User: The target is holo-[acyl-carrier-protein] synthase from Leuconostoc citreum: MIIGIGNDTEAISRVGQIVARQTKFMDSILTPAEREQALERKGKHFHEFVAGRFSAKEAFSKATGYGIGEKVHWHDIEILNEPNGRPIMQVKNFRYKTYVAITHSGDFVNTVVIIERLTILERLSLKFFPKRGVL
The starting antibody Fv is: VH: EVQLQQSGPELVKPGASVKVSCKASGYTLTNSQIYWVKQSHGKSLEWIGYINTFVDAFSYNQKFKGKATLTVDKSSSTAFMHLNSLTSEDSAVYYCARNVIGKKPSKEYWGQGTSVTVSS VL: DIVLTQSPASLAVSLGQRATISCKASQSVKLFGINFLNWYQQKPGQPPKLLIYAASTRASAIPARFSGSGSGTDFTLNIHPVQEEDAATYYCQQDSGEVATFGGGTKLEIK

Co-folded model of the target and the binder:
């Protein structure tokens, strides 16, 4: 059962200006693993990546109805690319499934986050066989 | 420990130019944001501008456009600030500061300061 | 330009007590959900040293006795317990607009 949907749109150039000037912005927003993936990119692809991650975390915040820093902090939300480029969101100590989509067009990144309740079987599976979530 | 070494004090005449250097010790400036700050005697700090060598971006405080020119020489790991047409109002201590961009959280390092005195 | 007003201009605090320094911005320094407000310590003859960034995050190797709080336009630096080496001038700084700006400074003395 879907319990929340959030979306966000962010200007890539605006994020790029802040990142260039405020190096602590990445420290505040990105996890260490996200930072490693960001630094594999150059130029505007670096800006797109950072903007995408920031926007996805804002979309997550909107999907929950809580501001980041209330129940979930910036570093509790981690979005990493699988080898095929697909972004996967994981949220620390979060008992719901999350889904993320990230796209960009022109100077903008668009993100959507969906939050889904675990089924009873999924809750029992995690209790007895803790491992990665269901895909 | 000093990670940035600035050039020594400057005593100069009005109308002259000065070039302040800021050398990174043991590190390159290839993945860095370097900015400059002016501190007049007994006053607070003024931000001059920055260069980010990771994303090849720069910006100046409008107040210092035409007065200050910032450059980075990656081969010598040295940042430079050129001040032209000096007046007594340019007499201050000038600092460079560096934020390293890498896998670890960025750290901010400061040079020791360069005193510029413009005498009449 | 965003004006930062610090108060008090100076204070004297007994060893082990709490020092509280205020910084008020002429407009919000919050962008992208982050308060771009930093705190610096400067001792005579030394460069500034970053203590706090993003309003409340301690910089690397900064002791836990330094804490920052606030959002939008109103910010506070707390030092508790105050130690002898904390005698310095403290500056707030914002970096949210086109031009970074600093507050006027607050001189802390240990009495």
């Amino acid at each position: 059962m879907i319990i929340g949907i959030g979306n966000d749109t962010e200007a890539i150039s605006r994020v790029g200006q802040i990142v260039a000037r405020q190096t602590k912005f990445m420290d505040s927003i990105l996890t260490p693993a996200e930072r490693e993936q960001a630094l594999e990119r150059k130029g505007k692809h670096f800006h797109e990546f950072v903007a995408g991650r920031f926007s996805a975390k804002e979309a997550f915040s909107k999907a929950t109805g809580y501001g980041i820093g209330e129940k979930v902090h910036w570093h509790d939300i981690e979005i990493l690319n699988e080898p095929n480029g697909r972004p996967i969101m994981q949220v620390k100590n979060f008992r719901y499934k999350t889904y993320v989509a990230i796209t960009h067009s022109g100077d903008f990144v668009n993100t959507v986050v969906i939050i889904e309740r675990l089924t009873i079987l999924e809750r029992l599976s995690l209790k007895f066989f803790p491992k990665r979530g269901v895909l | 420990e000093v990670q940035l070494q600035q050039s020594g004090p400057e005593l100069v005449k009005p109308g002259a130019s000065v070039k302040v250097s800021c050398k990174a010790s043991g590190y390159t400036l290839t993945n860095s944001q370097i900015y400059w700050v002016k501190q007049s005697h007994g006053k607070s700090l003024e931000w001059i501008g920055y260069i980010n060598t990771f994303v090849d971006a720069f910006s100046y405080n409008q107040k210092f456009k035409g007065k200050a020119t910032l450059t980075v020489d990656k081969s010598s790991s040295t940042a430079f600030m050129h001040l032209n047409s000096l007046t007594s109002e340019d007499s201050a201590v000038y600092y460079c500061a560096r934020n390293v961009i890498g896998k670890k959280p960025s750290k901010e390092y400061w040079g020791q300061g360069t005193s510029v005195t413009v005498s009449s | 330009d965003i004006v930062l007003t610090q108060s008090p201009a100076s204070l004297a605090v007994s060893l082990g007590q709490r020092a509280t320094i205020s910084c008020k911005a002429s407009q919000s320094v919050k962008l992208f959900g982050i308060n771009f407000l930093n705190w610096y310590q400067q001792k005579p003859g030394q460069p500034p040293k970053l203590l706090i960034y993003a309003a409340s995050t301690r910089a690397s190797a900064i002791p836990a006795r330094f804490s920052g709080s606030g959002s939008g336009t109103d910010f506070t630096l707390n030092i508790h317990p105050v130690q002898e080496e904390d005698a310095a001038t403290y500056y707030c700084q914002q970096d949210s607009g086109e031009v970074a700006t600093f507050g006027g400074g607050t001189k802390l003395e240990i009495k």
Where does it sit?

Expert: On a mostly helical surface. The light chain (LC) covers a hydrophobic patch around the target's Ile18, Phe25, Phe54 and Trp74, while the heavy chain (HC) reaches from Ala20 and Thr23 to Asp27, Arg35 and Phe46. Every structure and binding verdict here comes from computation, not measurement. Numbering is sequential along each chain. Antibody residues carry HC or LC, and all others are the target's.

User: If HC S106G and LC V99T were the only changes, would predicted binding remain the same?

Expert: Yes, about the same, so the starting design remains the current lead. HC Gly106 in CDR-H3 loses the serine's side-chain hydrogen bond to Asp27 but keeps the backbone one, and HC Lys103 gains a salt bridge with Glu36, which may compensate. LC Val99 only grazes Arg21, so little is lost when threonine makes no lasting contact.

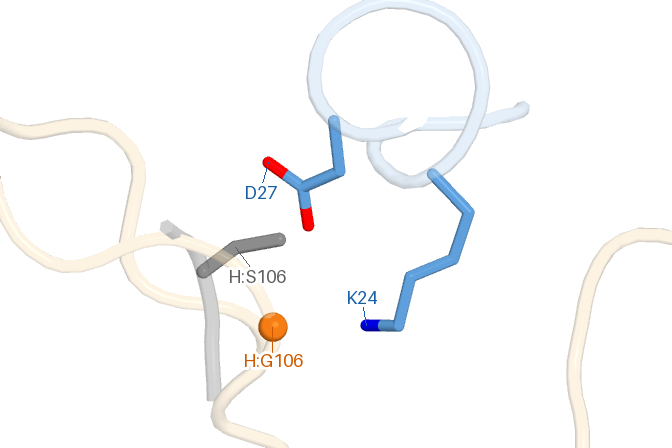
HC S106G near Lys24 and Asp27, with the old binder overlaid on the new pose, the old side chain gray, the new residue orange and target residues blue. Each close-up shows one of several predicted models, with close polar atoms joined by dashes; a bond that most other predictions lack is treated as absent in the text.

User: Is the HC P105L mutant predicted to be the better binder?

Expert: No, it is predicted comparable and is not kept. Leucine rests against Asp27, which proline only brushes, but a carboxylate probably offers a hydrophobic side chain little.

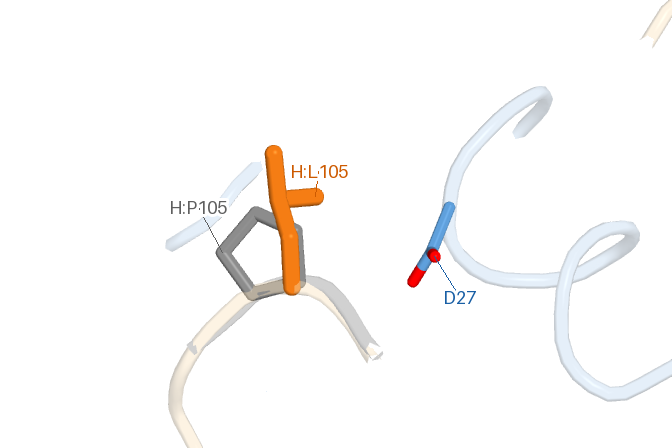
HC P105L beside Asp27.

User: Does HC K103E with LC Y53L favour or disfavour binding?

Expert: The pair disfavours predicted binding and is dropped. HC Lys103 lies against Glu36, whereas glutamate there has no stable contact, and CDR-H3 loses backbone hydrogen bonds to Arg35 and Asp27. Repulsion from Glu36 plausibly unsettles the loop. The framework residue LC Leu53 still meets Lys24 as tyrosine does, though its share of the loss is unknown.

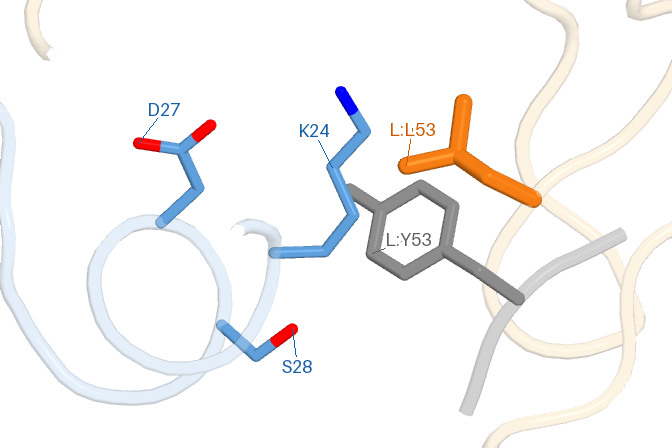
LC Y53L with Lys24, Asp27 and Ser28.

User: With HC N52V and HC E108Y, would binding stay the same?

Expert: No, it is predicted to fall sharply, so the current lead stands. HC Asn52 in CDR-H2 hydrogen-bonds to the Ala20 backbone, while valine can only lean on that residue. HC Tyr108 lies along Lys24, which glutamate hardly reaches, and hydrogen-bonds to Asp27. Neighbouring contacts also rearrange, with HC Val55 leaving Ala20 and HC Asn99 leaving Thr23. The lost asparagine bond may matter, but either mutation could be responsible.

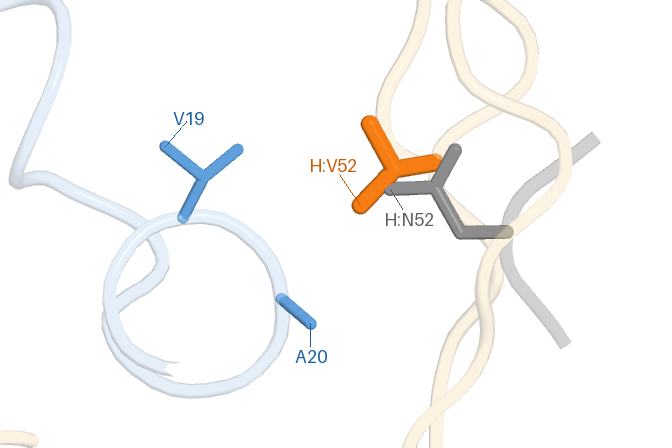
HC N52V beside Val19 and Ala20.

User: Is LC E98D predicted to bind better?

Expert: No, it is predicted comparable and is set aside. This CDR-L3 position goes from skimming Arg21 to hydrogen-bonding with it through the backbone. The charge is unchanged, and the added bond brings no evident gain.

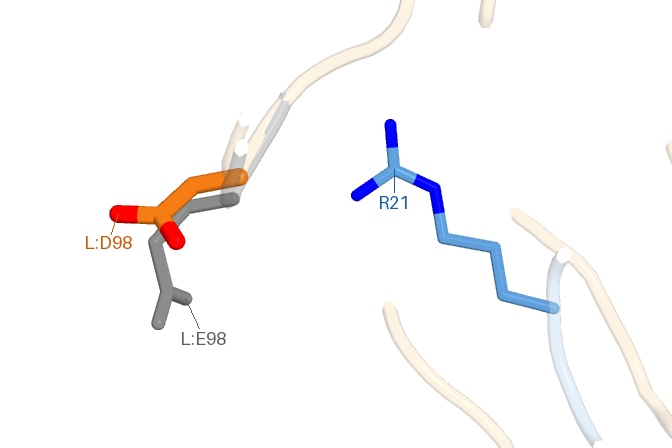
LC E98D beside Arg21.

User: Do HC F54Y and HC K103P together favour or disfavour binding?

Expert: Neither, by prediction, so the current lead stays. HC Tyr54 keeps the ring against Leu39 and Phe46 and adds hydrogen bonds to the backbone of Leu39 and Arg41. HC Pro103 still touches Glu36 and makes a backbone hydrogen bond to Arg35, suggesting that this position can do without a positive charge.

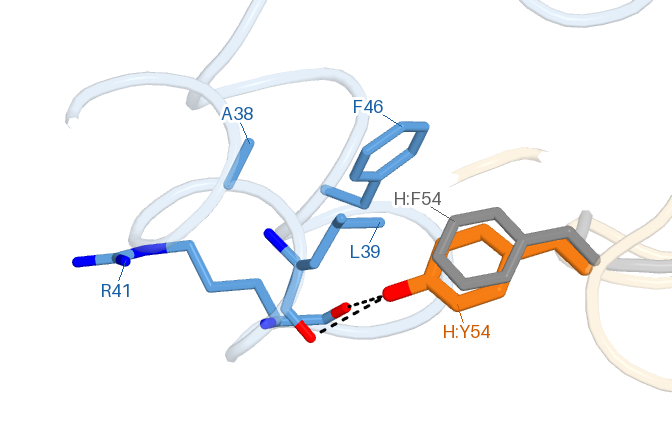
HC F54Y with Ala38, Leu39, Arg41 and Phe46.

User: If LC F36W were the only difference from the current lead, would binding remain the same?

Expert: No, it is predicted to increase, and this mutant becomes the current lead. In CDR-L1, phenylalanine contacts Ile18, Gln22 and Phe25, while tryptophan keeps the latter two and trades Ile18 for Lys24. The broader ring probably covers this stretch better, including the lysine's aliphatic stem. The gain comes despite LC Ile34 leaving Phe25 and LC Asp95 fitting less closely against Gln22.

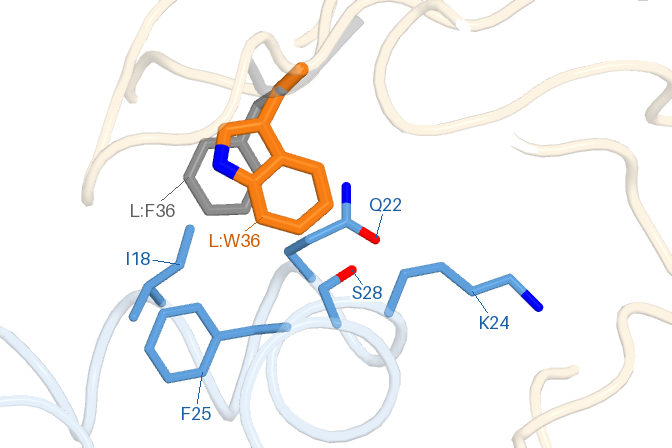
LC F36W among Ile18, Gln22, Lys24, Phe25 and Ser28.

User: Is the HC G102W mutant predicted to be the better binder?

Expert: No, it is predicted worse and is discarded. The HC Gly102 backbone hydrogen-bonds to Arg35. Tryptophan loses that bond and only brushes Arg35 and Leu39, and closer contact between LC Asp95 and Gln22 does not make up for it. The loop may need glycine's small size or flexibility to approach Arg35.

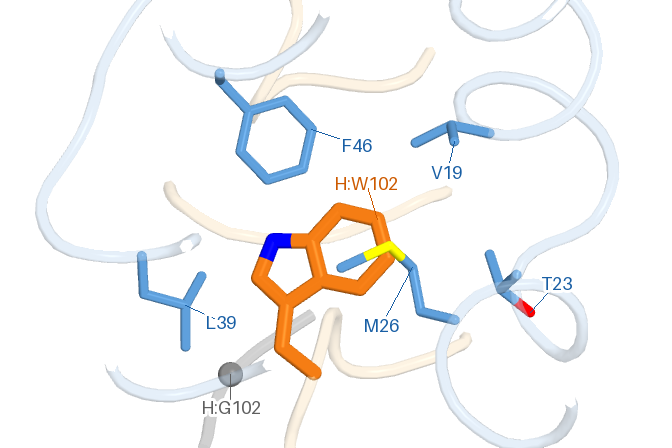
HC G102W with Val19, Thr23, Met26, Leu39 and Phe46.

User: How does HC N31R with LC G33S affect binding?

Expert: It neither favours nor disfavours predicted binding, and neither mutation is kept. HC Arg31 in CDR-H1 just reaches Leu39, where asparagine has no lasting contact. LC Ser33 sits closer against Trp74 than glycine does and hydrogen-bonds to Glu58. The contacts do not explain why this brings no gain.

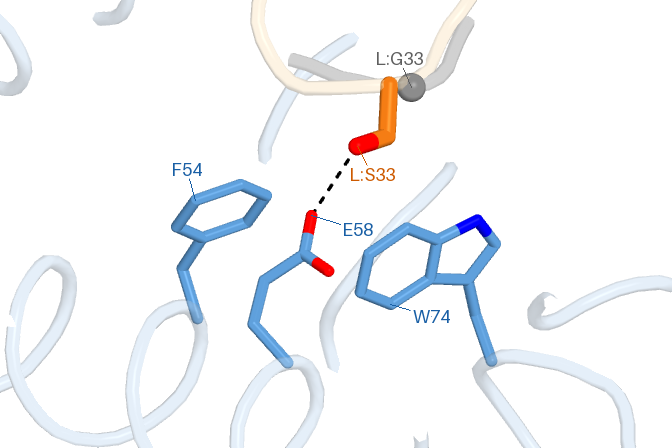
LC G33S near Phe54, Glu58 and Trp74.

User: With HC Q33L and LC I34F added, would binding remain the same?

Expert: No, it is predicted to increase, making this the current lead. HC Leu33 gives up glutamine's hydrogen bond to the Arg21 backbone but nestles against Arg21 and Gln22 as well as Thr23. LC Phe34 extends isoleucine's contact with Ile29 to Ser28 and Trp74. LC Trp36 also reaches Ile18, while LC Asp95 loses its salt bridge to Arg21 and hydrogen bond to Gln22. Better nonpolar fit seems to outweigh those losses, though the credit cannot be divided between the mutations.

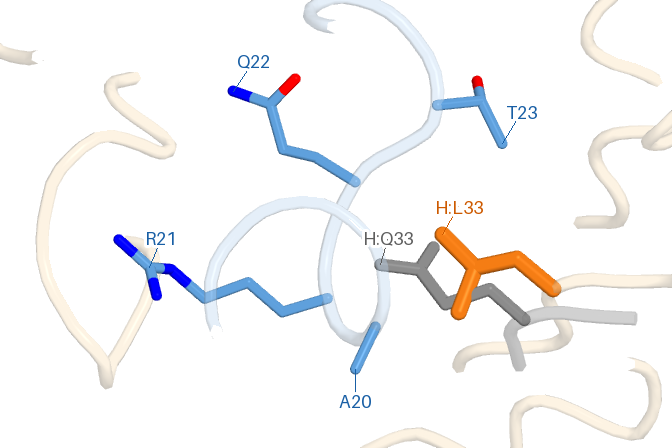
HC Q33L with Ala20, Arg21, Gln22 and Thr23.

User: Is HC K103R with HC P105L predicted to bind better?

Expert: No, it is predicted comparable, so the current lead is unchanged. HC Arg103 preserves lysine's Glu36 salt bridge, Pro32 contact and backbone bond to Arg35, as suits a swap that keeps the charge. HC Leu105 again settles against Asp27 without apparent benefit.

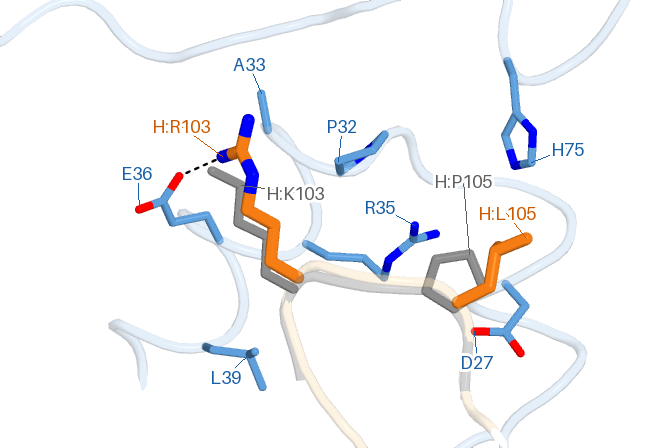
HC K103R and HC P105L near Asp27, Pro32, Arg35 and Glu36.

User: Does HC F54Y alone favour or disfavour binding?

Expert: It is predicted to do neither and is not carried forward. Tyrosine retains Leu39 and Phe46, touches Lys42 and again bonds to the backbone of Leu39 and Arg41, while HC Asn52 loses a hydrogen bond to the Val19 backbone. The hydroxyl's bonds may simply replace those it would make with water.

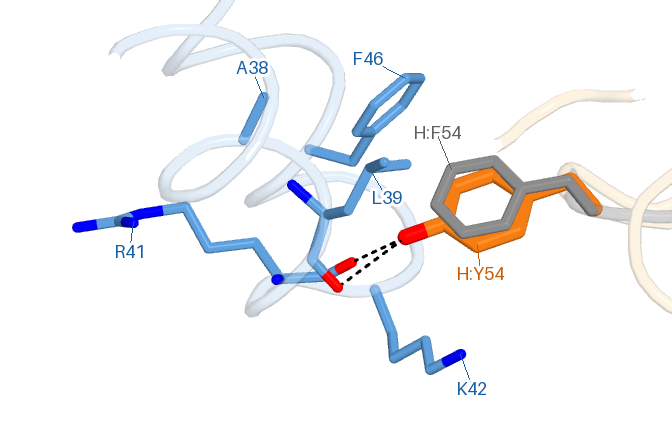
HC F54Y with Ala38, Leu39, Arg41, Lys42 and Phe46.

User: If LC F32I were the only difference, would binding remain the same?

Expert: No, it is predicted to decrease, and the current lead stands. LC Phe32 in CDR-L1 sits among Glu10, Arg14, Val15, Ile18, Phe25 and Phe54. Isoleucine loses Glu10 and Ile18, and HC contacts with Val19 and Thr23 slip too, although LC Phe34 picks up Phe25. The smaller, branched side chain probably underfills this pocket.

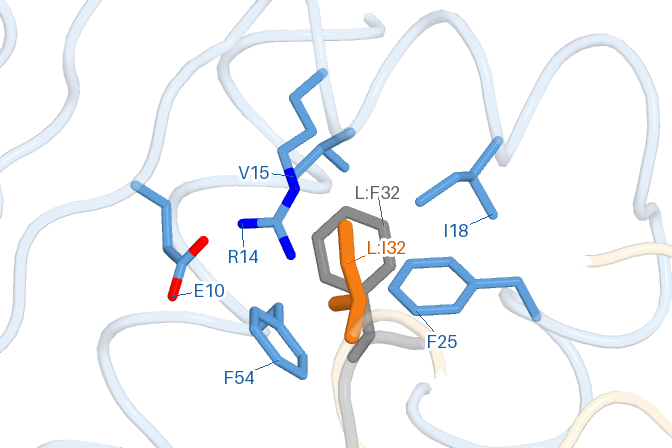
LC F32I among Glu10, Arg14, Val15, Ile18, Phe25 and Phe54.

User: Is HC K104Y combined with LC F32I predicted to be the better binder?

Expert: No, it is predicted worse and is dropped. HC Tyr104 lies against Asp27, Arg35 and His75 and hydrogen-bonds to His75, but the backbone bonds from HC Lys104 and HC Gly102 to Arg35 disappear. LC Ile32 again misses Glu10 and Ile18. Since LC F32I is unfavourable alone, the tyrosine's own effect is unclear, but it does not rescue the mutant.

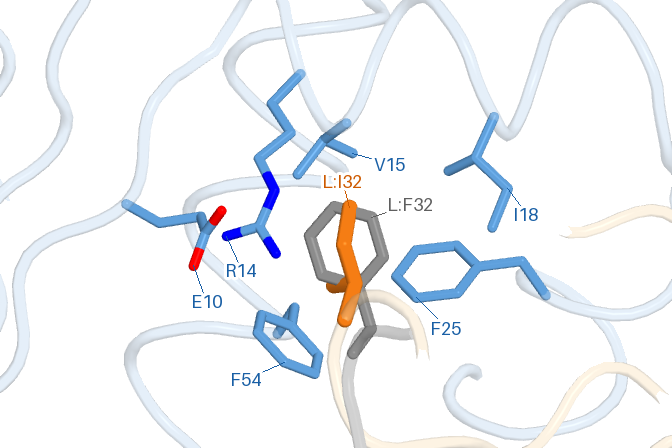
LC F32I in the double mutant, with Glu10, Arg14, Val15, Ile18, Phe25 and Phe54.

User: Which design is best overall?

Expert: The one carrying LC F36W, HC Q33L and LC I34F, which has a confidently modelled interface and is predicted to bind far better than the start.
Its sequence is: VH: EVQLQQSGPELVKPGASVKVSCKASGYTLTNSLIYWVKQSHGKSLEWIGYINTFVDAFSYNQKFKGKATLTVDKSSSTAFMHLNSLTSEDSAVYYCARNVIGKKPSKEYWGQGTSVTVSS VL: DIVLTQSPASLAVSLGQRATISCKASQSVKLFGFNWLNWYQQKPGQPPKLLIYAASTRASAIPARFSGSGSGTDFTLNIHPVQEEDAATYYCQQDSGEVATFGGGTKLEIK

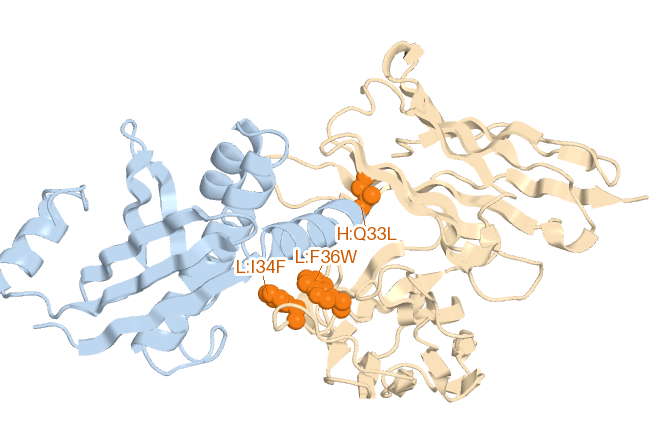
The final complex, with the target pale blue, the binder pale orange and side chains that differ from the start as orange spheres.

User: What does this target want from a binder?

Expert: The predictions favour large aromatics in CDR-L1: LC Phe32 in the pocket by Ile18 and Phe54, and LC Trp36 across Gln22, Lys24 and Phe25. They also favour, as a pair, LC Phe34 by Ile29 and Trp74 and HC Leu33 against Arg21 to Thr23.

The best model also has HC Asn52 bonding to the backbone at Val19 and Ala20, a ring at HC 54 against Leu39 and Phe46, and a CDR-H3 backbone held to Arg35 and Asp27, with glycine at HC 102 and lysine or arginine at HC 103 facing Glu36. Extra hydrogen bonds around the edges bring little predicted gain.

The predictions argue against shrinking LC Phe32 or adding bulk at HC Gly102. Less certainly, because each appears only in a double mutant, they warn against an acid at HC 103 and the loss of HC Asn52.